# Side-chain replacements in an antibody Fv directed at UPF0147 protein EF806_02545

The target was UPF0147 protein EF806_02545 from Euryarchaeota.

Target sequence: MMSTKEETIRECVDIIEKIIADASVPKNIRRVVGEVRSNILDESKDIPMRATMAISLLEEISSDSNMPLPTRTKIWEVISLLETISVD

Starting Fv, numbered sequentially along each chain: VH: EVQLVQSGPELKKPGASVKVSCKASGYNFTAYYMNWVRQAPGQGLEWMGWINPGDGDPTYADDFKGRFVFSLDTSVSTAYLQISSLKAEDTAVYYCERMPGGDNWGQGTLVTVSS VL: DIQVTQSPSSLSASVGDRVTITCITSTDISSYLNWYQQKPGKVPKLLISGASLLYPGVPSRFSGSGSGTDFTLTISSLQPEDVATYYCLQLYSGPLTFGQGTKVEIK

All structures were computed rather than measured, so every effect on binding should be read as a prediction.

(1) For heavy-chain M99P, binding was expected to fall sharply. The methionine, in CDR-H3, had rested against target W76, whereas the proline variant could not be placed reliably on the target. Proline restricts the backbone, and a second one directly before heavy-chain P100 may have distorted the loop. The starting design remained the running best.

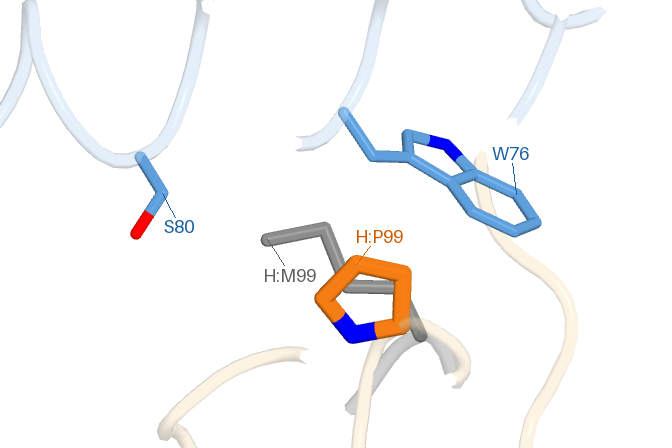
Heavy-chain M99P laid onto the earlier pose, with the old side chain in gray, the new one in orange and target W76 and S80 in blue. The close-ups each come from a single predicted structure, whose polar contacts are dashed; the discussion ignores those that don't recur across predictions.

(2) The next variant, heavy-chain Y32I/Y33F, was predicted to help binding. In CDR-H1, isoleucine gave up the hydrogen bond from Y32 to target E59 and only grazed E59, W76 and I79. Phenylalanine, lacking the hydroxyl of Y33, lost a hydrogen bond to target R72 but still lay against R72 and W76. Elsewhere, heavy-chain A31 and N52 gained hydrogen bonds to the backbone of target S63 and heavy-chain W50 reached target W76, while light-chain G50 lost its bond to target E77. This resettling may have outweighed the lost bonds, although neither replacement could be credited alone. Both were carried forward.

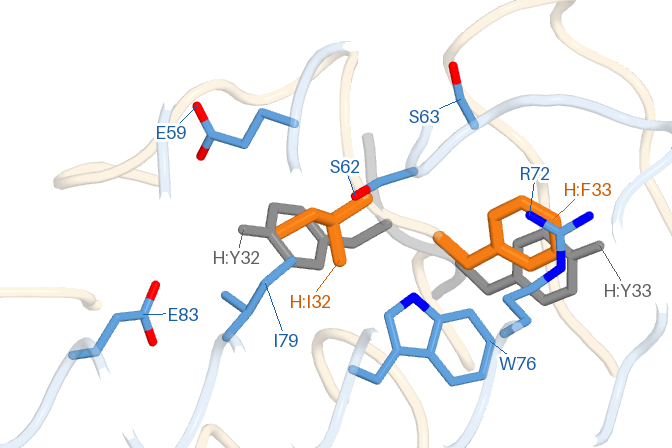
Heavy-chain Y32I/Y33F with target E59, S63, R72, W76 and I79.

(3) Relative to the running best, heavy-chain A31F/N104K with light-chain Y55T greatly weakened the modelled association. Heavy-chain F31 still met target E59 but lost the backbone hydrogen bond to S63, and heavy-chain K104 found no stable partner. In CDR-L2, threonine kept neither the tyrosine's hydrogen bond to target S80 nor its packing against T84. Heavy-chain W50 also left target W76, and light-chain S49 lost its hydrogen bond to target E77. The losses could not be assigned to one replacement, and all were discarded.

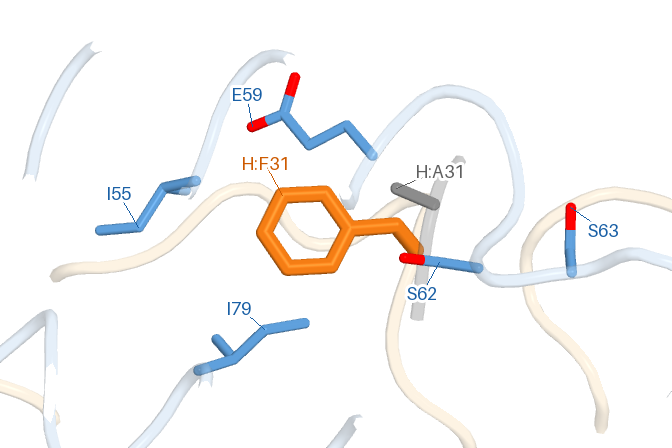
Heavy-chain A31F with target E59, S62 and S63.

(4) Heavy-chain R98M gave a large loss of predicted affinity. This CDR-H3 arginine had formed a salt bridge with target E83, and without it no dependable binding mode emerged. Methionine is long but uncharged, which suggested that the charge pair anchored the interface. Arginine was retained.

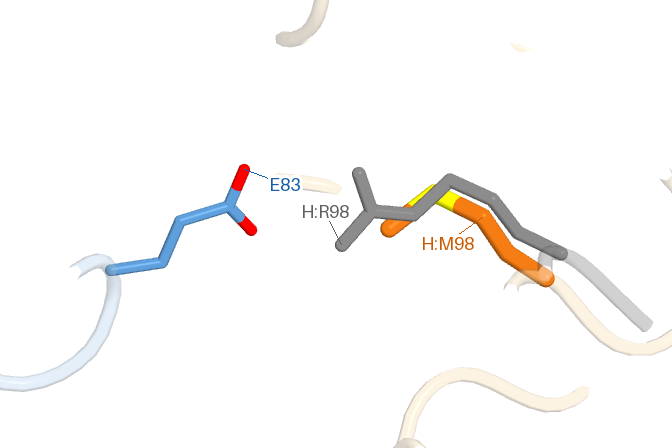
Heavy-chain R98M with target E83.

(5) Modelled in complex with the target, heavy-chain A31G/D55N/M99L seemed about the same as a binder. G31 lost its packing against target E59 but kept the backbone hydrogen bond to S63, which needs no side chain. In CDR-H2, N55 remained at the fringe of target S65. Leucine preserved the methionine's contacts with target W76 and S80, though not I79, and appeared to be an adequate hydrophobic substitute. The running best was unchanged.

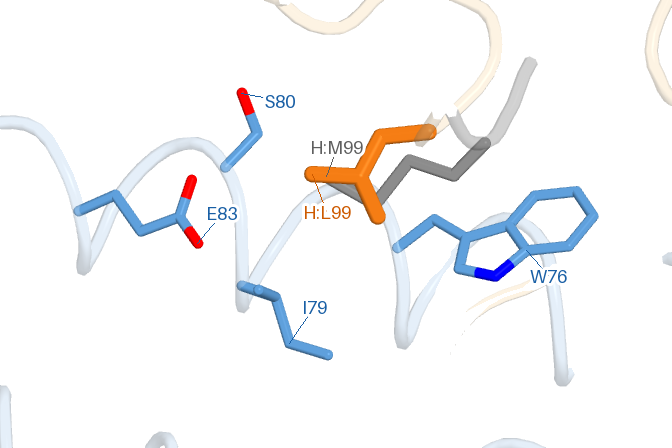
Heavy-chain M99L with target W76, I79, S80 and E83.

(6) For heavy-chain T30S with light-chain Y32G/Y92W, binding was expected to hold roughly level. Glycine in CDR-L1 removed the tyrosine's packing against target P70, T73 and K74 and its hydrogen bond to K74. Tryptophan kept a CDR-L3 ring on target P70, and heavy-chain S30, like the threonine, only brushed target S63. The contacts did not explain why so much could be lost at no evident cost. The variant was not adopted.

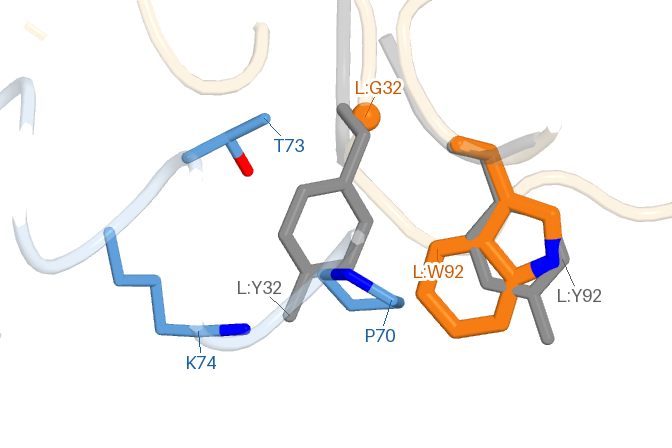
Light-chain Y32G/Y92W with target P70, T73 and K74.

(7) Light-chain Y55F, considered next, was predicted to help binding. The CDR-L2 tyrosine had hydrogen-bonded to target S80 and leaned on T84, whereas phenylalanine packed against S80, L81 and T84. Removing the hydroxyl probably let the ring settle onto this partly hydrophobic stretch of helix. The replacement entered the running best.

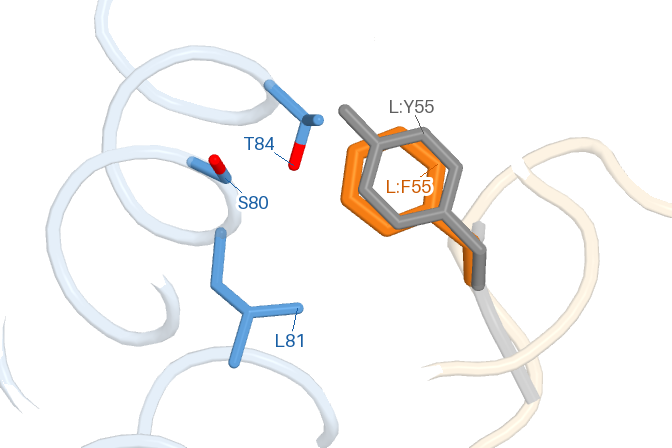
Light-chain Y55F with target S80, L81 and T84.

(8) Relative to the running best, heavy-chain I32Y/M99P markedly weakened the computed association. Tyrosine recovered its hydrogen bond to target E59, and heavy-chain N52 and D55 gained bonds to target S65. Proline, however, touched only target W76, where methionine had also covered I79 and S80, and light-chain F55 withdrew from target S80 and L81. Adjacent prolines were again a plausible cause, and neither replacement was kept.

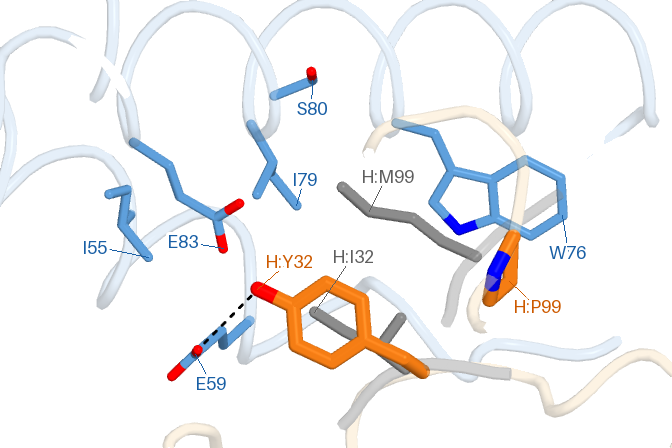
Heavy-chain I32Y/M99P with target E59, W76, I79 and S80.

(9) Heavy-chain N104H with light-chain Y92Q gave a loss of predicted affinity. Histidine lost the asparagine's marginal contact with target E83, and glutamine merely skirted target L69 and P70, where tyrosine had packed against P70. The backbone hydrogen bond from light-chain L91 to target T73 also disappeared. New contacts from heavy-chain A31 to target S62 and from light-chain L53 to target E77 apparently did not compensate. Aromatic rings pack well against proline, so the missing ring may have mattered. The variant was set aside.

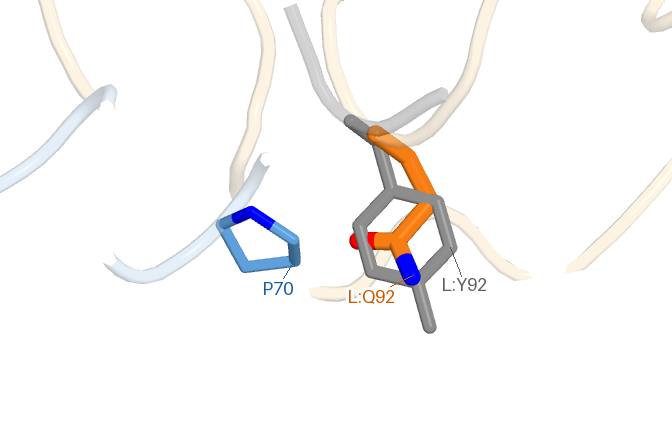
Light-chain Y92Q with target P70.

(10) In the modelled complex, heavy-chain M99P/P100A with light-chain S31D seemed a stronger binder. In CDR-L1, where serine had made no lasting contact, aspartate formed salt bridges with target K18 and K74. Heavy-chain P99 again reached only target W76, but A100 now covered I79 as well as W76. The backbones of heavy-chain G101 and A31 gained hydrogen bonds to target S80 and S62, respectively. Proline at 99 thus appeared tolerable once its neighbour was no longer proline, although the shares owed to the loop and the new charge were not separated. All three replacements were carried forward.

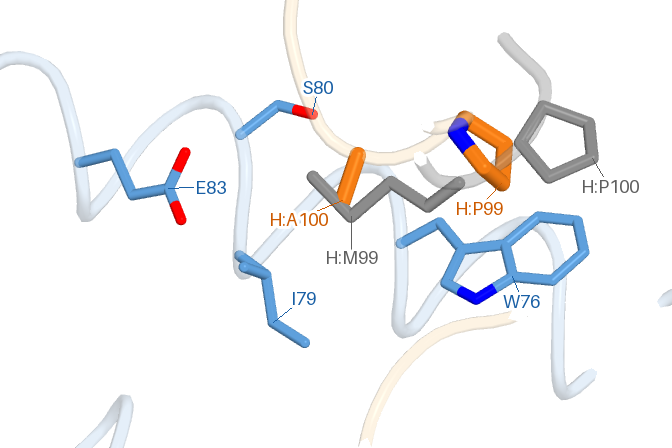
Heavy-chain M99P/P100A with target W76, I79, S80 and E83.

(11) For light-chain L91D/Y92F/G94D, binding was expected to fall. These CDR-L3 positions kept their respective contacts with target T73, P70 and, faintly, L69. Heavy-chain A100, however, left target I79, and heavy-chain G101 lost its bond to target S80, while new contacts arose elsewhere with target E59, W76 and P70. The local contacts offered little explanation, but partly burying carboxylates without a positive partner may have been costly. The running best stood.

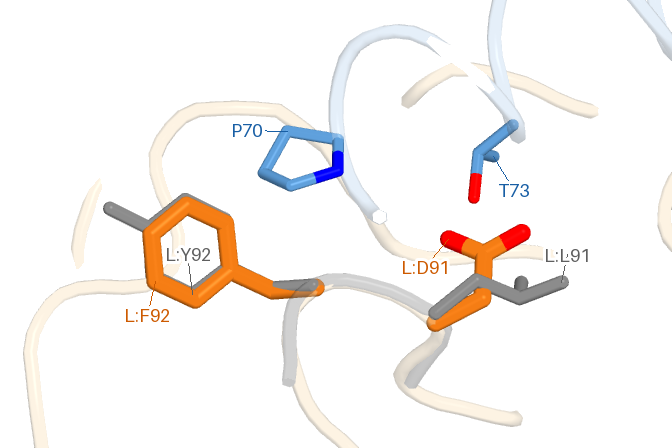
Light-chain L91D/Y92F with target P70 and T73.

(12) The following variant, heavy-chain F33Y/G101H, was predicted to hurt binding severely. Tyrosine lay against target R72 and W76 as phenylalanine had, without recovering a hydrogen bond. Histidine packed against target S80 in place of the glycine's backbone bond. Although heavy-chain N28 reached target E59, heavy-chain A100 and light-chain L53 and P56 lost packing against target I79, L81 and T84, respectively. The bulky histidine may have pushed the Fv off this helix, but it was not tested alone. Both replacements were dropped.

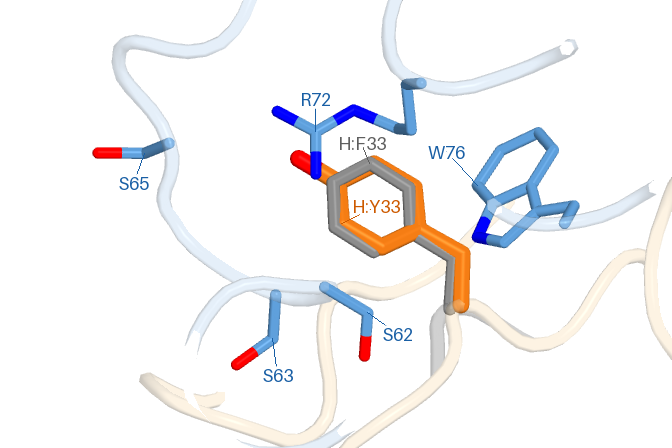
Heavy-chain F33Y with target S63, R72 and W76.

(13) Relative to the running best, heavy-chain F33I with light-chain D31S/F55I greatly weakened the predicted association. No trustworthy arrangement of the complex was obtained, so new contacts could not be read. The variant removed the ring against target R72 and W76, the charge facing K18 and K74, and the ring against S80, L81 and T84. Any of these losses could have contributed, and no replacement was kept.

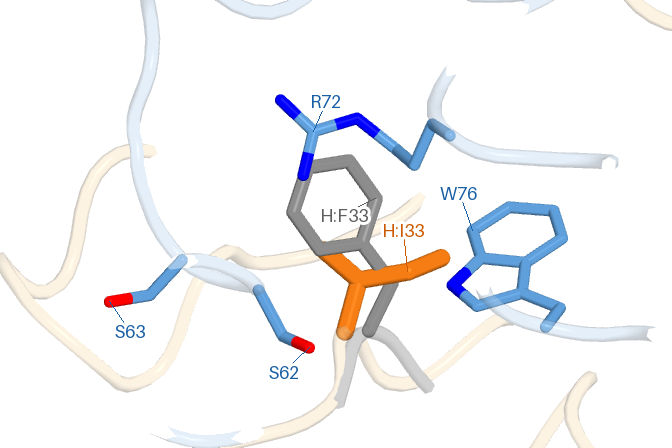
Heavy-chain F33I with target S62, S63, R72 and W76.

(14) Heavy-chain N28T/I32Y with light-chain G94V gave approximate parity in predicted affinity. Heavy-chain T28 and Y32 each hydrogen-bonded to target E59, the tyrosine maintained packing against I79, and light-chain V94 stayed at the edge of target L69. Heavy-chain F33 gained contact with target S63, but A31 lost its backbone bond there, and light-chain D31 lost its salt bridge to target K18. Gains and losses apparently cancelled, and the running best was retained.

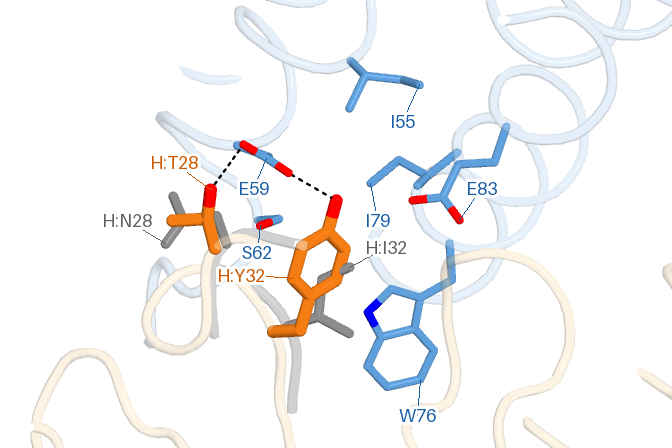
Heavy-chain N28T/I32Y with target E59, W76 and I79.

(15) Modelled with the target, light-chain D31Y seemed a much weaker binder. Tyrosine packed against target K74 and hydrogen-bonded to it, but the salt bridges to K18 and K74 were gone. Added hydrogen bonds from heavy-chain G102 to target S80 and from light-chain Y32 to target K74 did not make up the difference. This isolated replacement suggested that the lysines favored a compact, negatively charged partner. Aspartate was retained.

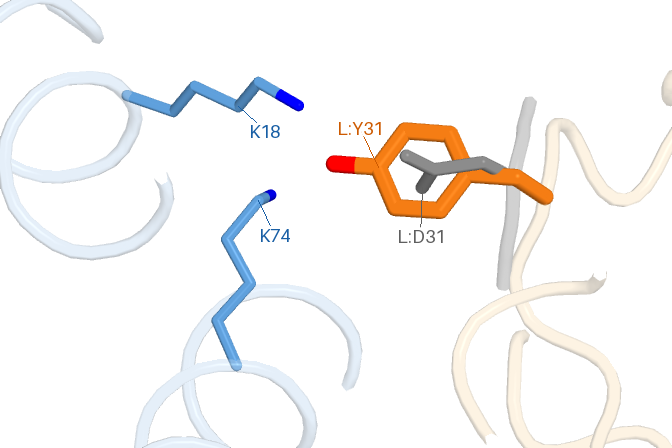
Light-chain D31Y with target K18 and K74.

The best design overall was variant 10, which carried heavy-chain Y32I/Y33F/M99P/P100A and light-chain S31D/Y55F. It was predicted to bind far better than the starting Fv, through a confidently modelled interface.

Final sequence: VH: EVQLVQSGPELKKPGASVKVSCKASGYNFTAIFMNWVRQAPGQGLEWMGWINPGDGDPTYADDFKGRFVFSLDTSVSTAYLQISSLKAEDTAVYYCERPAGGDNWGQGTLVTVSS VL: DIQVTQSPSSLSASVGDRVTITCITSTDISDYLNWYQQKPGKVPKLLISGASLLFPGVPSRFSGSGSGTDFTLTISSLQPEDVATYYCLQLYSGPLTFGQGTKVEIK

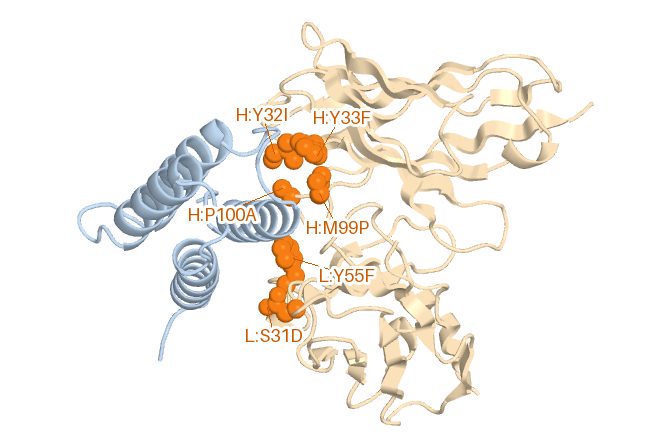
The final complex, with the target in pale blue, the binder in pale orange and the side chains that differ from the start as orange spheres.

Taken together, the predictions favored complementary charges around a hydrophobic centre. The clearest preferences were arginine at heavy-chain 98 for target E83, aspartate at light-chain 31 for target K18 and K74, and phenylalanine at light-chain 55 for target S80, L81 and T84. Evidence from combined replacements also supported covering target W76 and I79 with heavy-chain F33, P99 and A100, keeping glycine at heavy-chain 101 beside target S80, and presenting an aromatic ring at light-chain 92 to target P70. Heavy-chain 32 and light-chain 32 appeared more permissive. The predictions disfavored removing either charge, placing prolines at both heavy-chain 99 and 100 and, less certainly, adding bulk at heavy-chain 31 or 101 or unpaired acids in CDR-L3. Extra hydrogen bonds generally brought no predicted benefit when packing or a salt bridge was lost in exchange.